Side-chain substitutions in a minibinder against a death-on-curing toxin

The target, a type II toxin-antitoxin system death-on-curing family toxin: MSECIHITANDIRNFHRYALKMYGGIEGETSPGLIEYVAEVPYYPVYGVDRYPTIFDKAAYYLKAFTDNQYFSDGNKRTGVLCAITLLDVNGFELMLDPMELYEYTMLTANKKITSINDIANFLKANVKQIF

The starting binder, 81 residues long: GKEELLKEAIEVAKKSGLSQKTKEEFLKYFRQLKDKVPDEALQYAIDAFAKQKSDAISPVVIVTDAPLAYDDKEARKNGLN

The two are predicted to dock like this:
Amino acid sequence: MSECIHITANDIRNFHRYALKMYGGIEGETSPGLIEYVAEVPYYPVYGVDRYPTIFDKAAYYLKAFTDNQYFSDGNKRTGVLCAITLLDVNGFELMLDPMELYEYTMLTANKKITSINDIANFLKANVKQIF
Amino acid sequence: GKEELLKEAIEVAKKSGLSQKTKEEFLKYFRQLKDKVPDEALQYAIDAFAKQKSDAISPVVIVTDAPLAYDDKEARKNGLN
């Protein structure tokens, strides 16, 4: 059984607060209970199937989910980036992209030009250095 | 201009209490962005780095989020027209 460090709904809300504190934006969640659900999706199998088996699949889920959806009134893209990078980092992987590469890829996912979890996971995996 | 913003970024990094690695990475990434994004996005990056109190948030995120935030603010202004 594979163990990884999770990010939680509380972590996601803290990342969102950081994004708004640093760069501004409108506060608010669009639906009660939705962040709790979204936070847990990558870690729990459905009918015994692990939908996001690798840490890169889990990070890809967070990036795609927050660039596809308005879980918060503002700052969703920034929150998604922070979720994905932090999940990788706490699990021993440092993202090696420069900011323009990360910005451009994030915008491709937000604009629905890249929609596959597998494609996003492979992109992330190709661009990390293992720390531990 | 862009050169004045770079001078400001260097001064903010010098005054920062963050690690030398974090300062060096911020300036590296700031220089990579300098000629590719509007001046206002660069100012956002400078202001955000100046507010940073710990090394917990990687400079790549700090610098990436600046144009993301700029785009969001511009979309909101234009959507209000």

The target site is mostly helical, with nonpolar and aromatic residues (Tyr18, Tyr23, Val81, Leu82, Pro99, Tyr103) alongside charged ones (Asp74, Lys77, Arg78). The binder meets it with helices 2 to 4 and nearby loops. Every structure and binding outcome here is a prediction; nothing was measured. Each step alters the working design, the best binder so far.

Problem 1. If the binder carried A48T and R76F, would its predicted binding get stronger?

Solution. No, it would weaken. In the working design, Ala48 (helix 3) rests on target Tyr23, while Arg76 (helix 4) lies against target Ile26 and forms a salt bridge with Asp74. Phenylalanine cannot form that bridge, but the variant has no reliable modelled placement, and either substitution could be responsible.

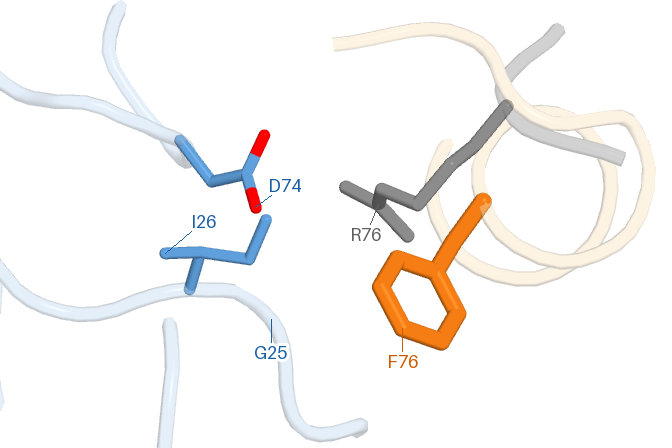
R76F near target Ile26 and Asp74, with the old side chain gray, the new one orange and target residues blue. Only one of the repeated predictions is pictured each time, with dashes for its possible hydrogen bonds; the text goes by what most predictions agree on, which may be fewer bonds.

Problem 2. After L68W, is the binder predicted to bind more or less avidly?

Solution. Less avidly, it seems. Leu68 (helix 4) nestles among target Lys77, Arg78, Tyr103, Thr106 and Met107. Tryptophan may be too bulky here, though the complex is too uncertain to show its contacts.

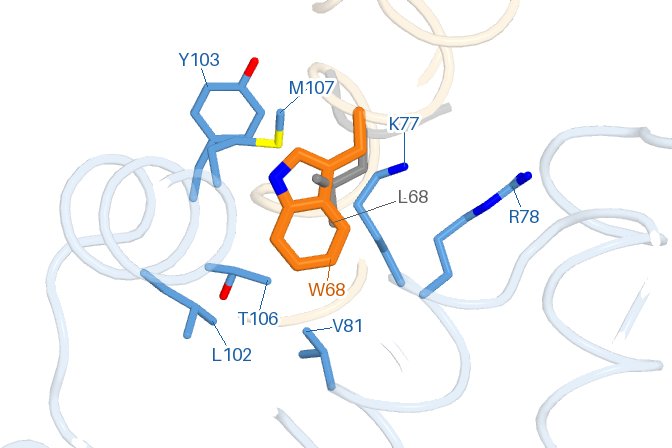
L68W with target Arg78, Tyr103 and Met107.

Problem 3. Can the V63L variant out-bind the working design in the prediction?

Solution. Yes, by a wide margin, and it becomes the working design. Valine and leucine at this helix 4 position both touch target Pro99. Leucine may fit the proline ring better or stabilize the helix, but the contacts do not explain so large a gain.

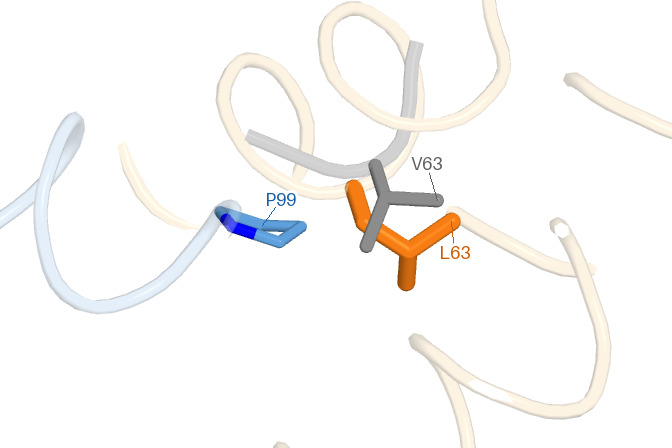
V63L beside target Pro99.

Problem 4. Does predicted binding survive L63S intact?

Solution. No, it weakens sharply. Small, polar serine replaces the leucine against target Pro99, and no dependable binding arrangement emerges. The position probably needs more nonpolar surface.

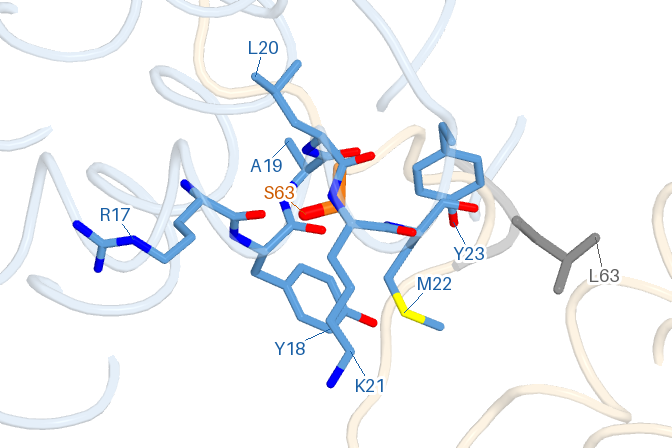
L63S laid onto the earlier design's pose, with target Arg17 through Tyr23.

Problem 5. With A48G and L68I, would modelled binding get stronger?

Solution. No, it would be much weaker. Gly48 only grazes target Met22 and Tyr23, where alanine sat snugly. Ile68 keeps target Lys77, Arg78 and Tyr103 but loses Thr106 and Met107. Both thin the packing, so either may contribute.

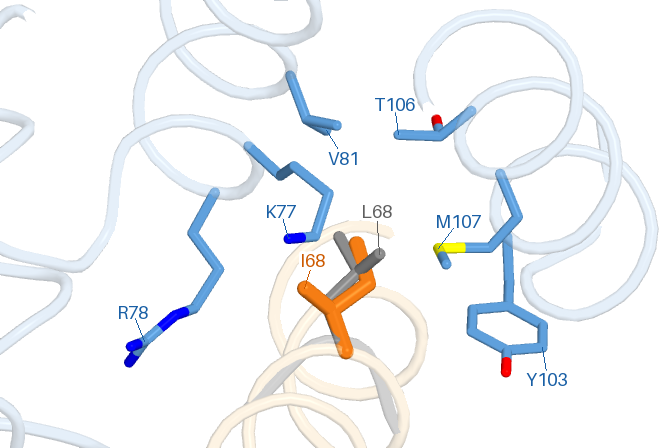
L68I with target Tyr103, Thr106 and Met107.

Problem 6. After V60I and L68V, is binding expected to be more or less avid?

Solution. Far less avid, it seems. Val60 (helix 4) only brushes target Leu97 and Pro99, whereas Leu68 is well surrounded. Shorter valine may underfill the space at position 68, but the variant cannot be placed with confidence and the cause stays open.

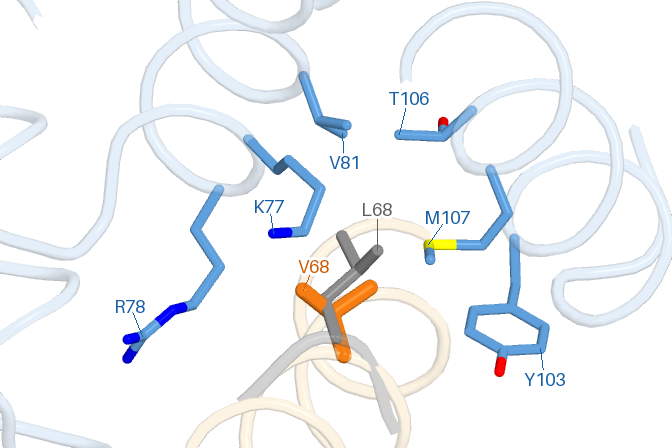
L68V with target Arg78, Tyr103 and Met107.

Problem 7. Is the variant with Y44L and K53E predicted to out-bind the working design?

Solution. Yes, and both substitutions carry forward. Position 44 (helix 3) skims target Tyr23 before and after, and loop position 53 has no lasting target contact with either charge. Binder Gln52 newly leans on target Tyr18, but the contacts do not reveal which substitution helps.

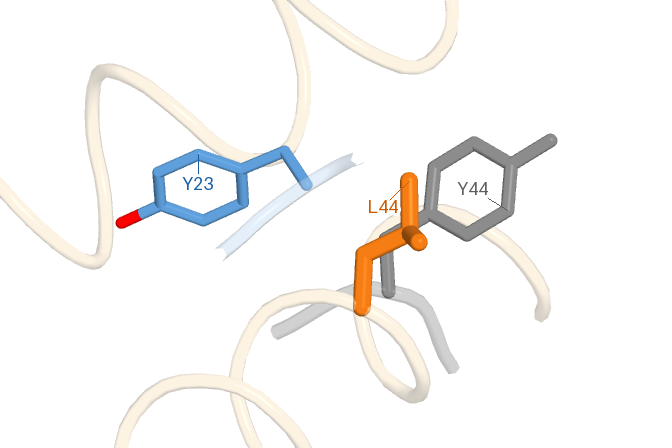
Y44L near target Tyr23.

Problem 8. Does modelled binding survive L68M and D72N intact?

Solution. No, it weakens greatly. Met68 loses leucine's contact with target Thr106. On the same helix, neutral Asn72 gives up aspartate's salt bridges to target Lys77 and Arg78. That plausibly outweighs any relief from repulsion by target Asp74, though the two substitutions cannot be judged separately.

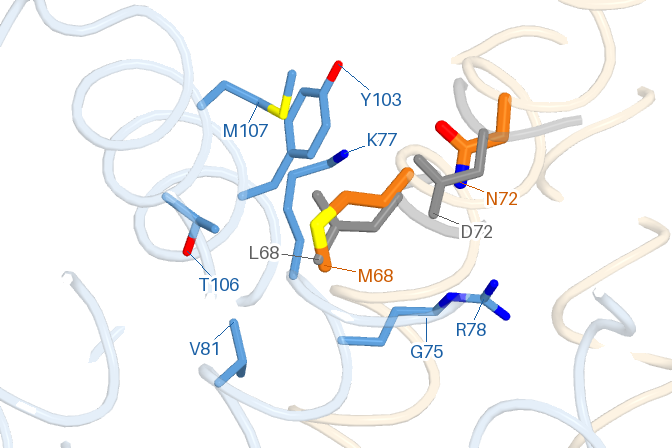
L68M and D72N with target Lys77, Arg78 and Thr106.

Problem 9. If the binder carried I57N and K73R, would predicted binding strengthen?

Solution. No, it would weaken instead. Loop residue 57 still touches target Tyr18, now with a polar side chain, and Arg73 (helix 4) keeps lysine's hydrogen bond to the target Tyr23 backbone. Elsewhere, binder Gln52 loses its packing on Tyr18, and Thr64 its hydrogen bond to the target Pro99 backbone. These indirect losses may matter.

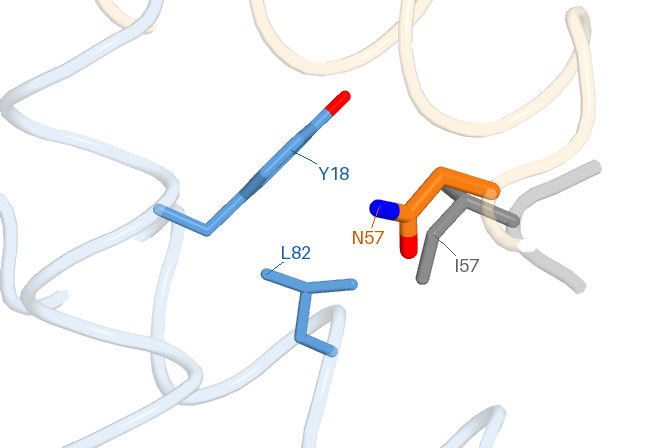
I57N with target Tyr18 and Leu82.

Problem 10. After Y29R and L68W, does the modelled binder bind more or less avidly?

Solution. Much less avidly, it seems. Tyr29 (helix 2) lies on target Asp98 and Pro99; arginine keeps Pro99 and hydrogen-bonds to the Leu95 and Leu97 backbone. Trp68 adds target Val81 to leucine's partners, but binder Ala69 and Asp71 lose packing on target Arg78 and Tyr103, respectively. Even new salt bridges elsewhere do not compensate. Tryptophan may displace its neighbours, consistent with step 2.

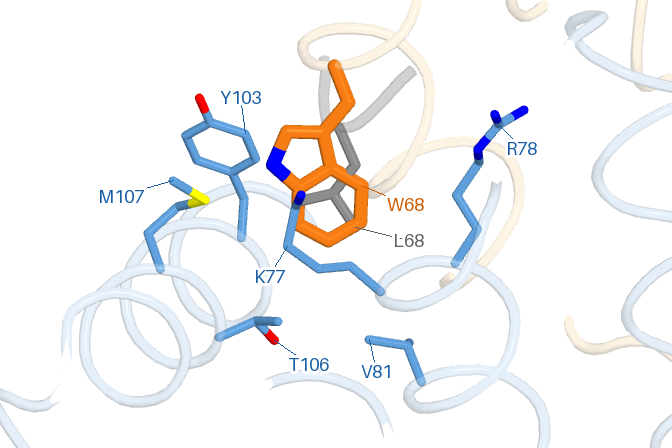
L68W with target Arg78, Val81 and Tyr103.

Problem 11. Can the variant with V60W and A69Q beat the working design's computed binding?

Solution. No, it falls far short. Val60 now sits against target Asp98 and Pro99, and Ala69 (helix 4) against target Tyr23 and Arg78. Both replacements are larger and may crowd the interface, but no trustworthy complex is available to confirm this.

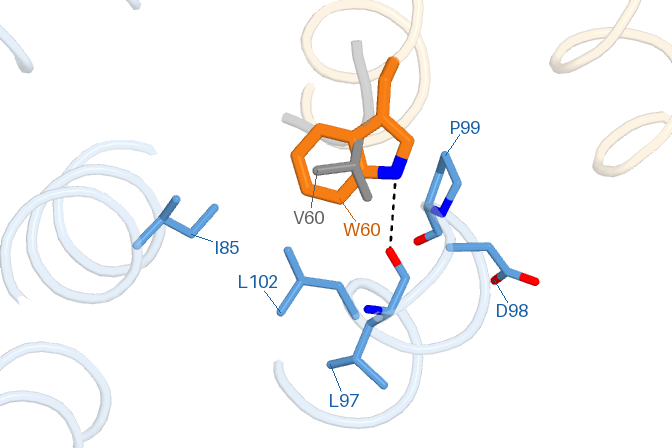
V60W with target Asp98 and Pro99.

Problem 12. Is binding expected to survive K51E and R76Y intact?

Solution. No, it weakens. Lys51 (helix 3) hydrogen-bonds to the backbone of target Lys21 and Met22; glutamate, unable to donate such bonds, loses steady contact. Tyr76 hardly reaches target Ile26 and forfeits arginine's Asp74 salt bridge and Ser73 backbone hydrogen bond. Either loss could account for the decline.

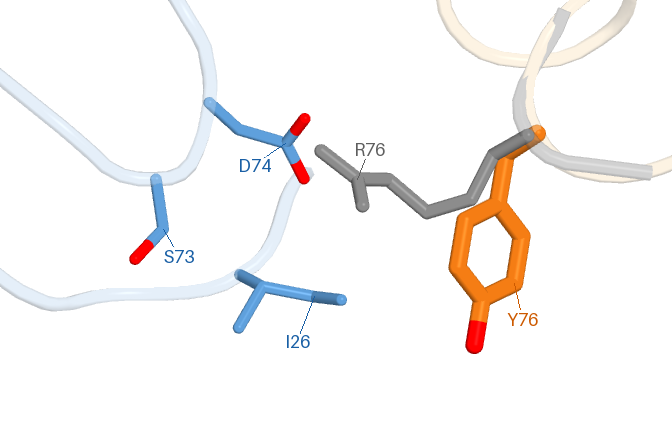
R76Y with target Ile26, Ser73 and Asp74.

Problem 13. With D65L, would the binder's predicted binding get stronger?

Solution. Yes, and this becomes the working design. Asp65 (helix 4) contacts target Tyr23 and Arg78 without forming a salt bridge. Leucine keeps both partners and reaches target Val81 and Leu82, suggesting that this spot suits a hydrocarbon better than a charge.

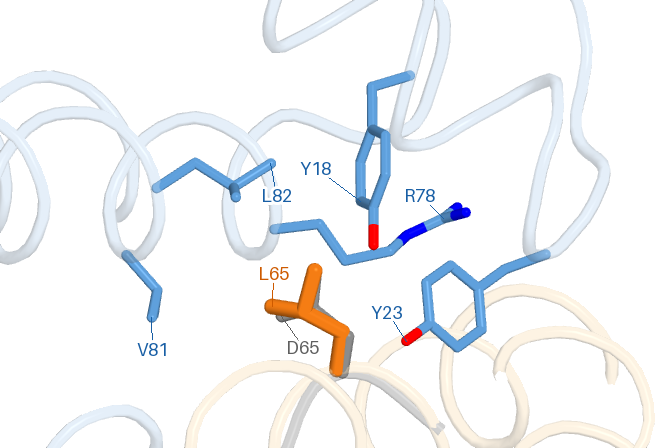
D65L with target Tyr23, Arg78, Val81 and Leu82.

Problem 14. After A69W, is predicted binding more or less avid?

Solution. Less avid, it seems. Trp69 keeps alanine's contacts with target Tyr23 and Arg78, adds Gly24 and hydrogen-bonds to the Tyr23 backbone. However, binder Lys51 loses its hydrogen bond to the target Lys21 backbone. The large ring may disturb the surrounding fit.

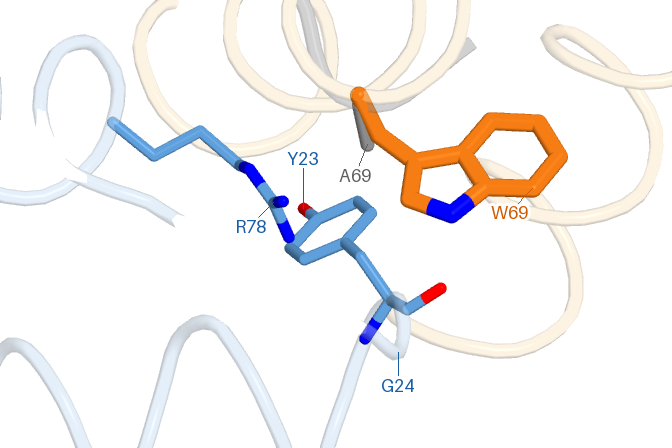
A69W with target Tyr23, Gly24 and Arg78.

Problem 15. Can the L63Y variant out-bind the working design in the model?

Solution. No, it falls short. Tyrosine still meets target Pro99, but binder Tyr29, Lys36 and Gln52 lose packing on target Asp98, Met100 and Tyr18, respectively. Although binder Leu33 regains Pro99, the ring seems to fit less well than leucine.

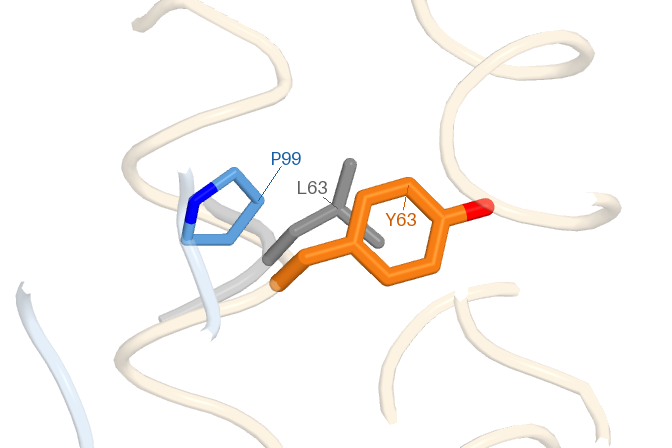
L63Y beside target Pro99.

Problem 16. Does computed binding survive L44I and L65K intact?

Solution. No, it drops steeply. Ile44 makes firmer contact with target Tyr23 than leucine does. Lys65 keeps target Tyr23, Arg78 and Leu82 but loses Val81, and brings positive charge into a partly nonpolar spot beside Arg78. Lysine is the likelier cause, though it is not tested alone.

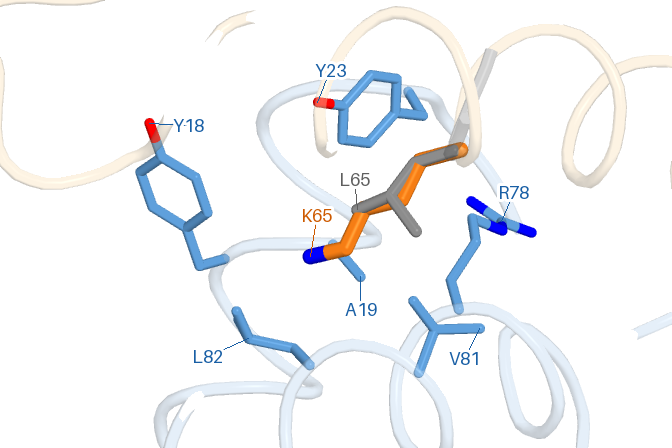
L65K with target Arg78, Val81 and Leu82.

The best design overall comes from step 13 and carries Y44L, K53E, V63L and D65L. Its interface is modelled confidently, and it is predicted to bind far better than the starting binder.

Its sequence: GKEELLKEAIEVAKKSGLSQKTKEEFLKYFRQLKDKVPDEALQLAIDAFAKQESDAISPVVILTLAPLAYDDKEARKNGLN

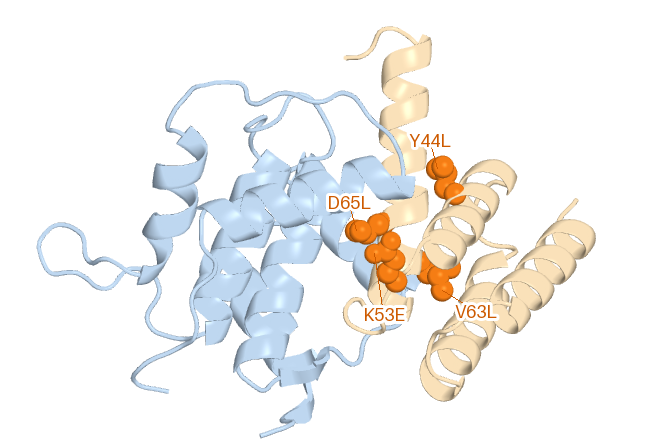
The final complex, with the target pale blue, the binder pale orange and side chains that differ from the start as orange spheres.

Against this target, the predictions favor an interface built on binder helix 4, with leucine at position 63 against target Pro99, at 65 against Tyr23, Arg78, Val81 and Leu82, and at 68 among Lys77, Arg78, Tyr103, Thr106 and Met107. They also favor keeping small alanines at binder positions 48 and 69, beside target Tyr23.

Around this core, the favored designs keep binder Asp72 paired with target Lys77 and Arg78, Arg76 paired with target Asp74, and Lys51 bonded to the target backbone. The evidence for these, for Ala48, and for the adopted Leu44 and Glu53 comes only from paired substitutions.

The predictions argue against large aromatic rings at binder positions 63, 68 and 69, serine at 63, and probably any charge at 65. They favor side chains that fit the available space over those that merely touch more of the target.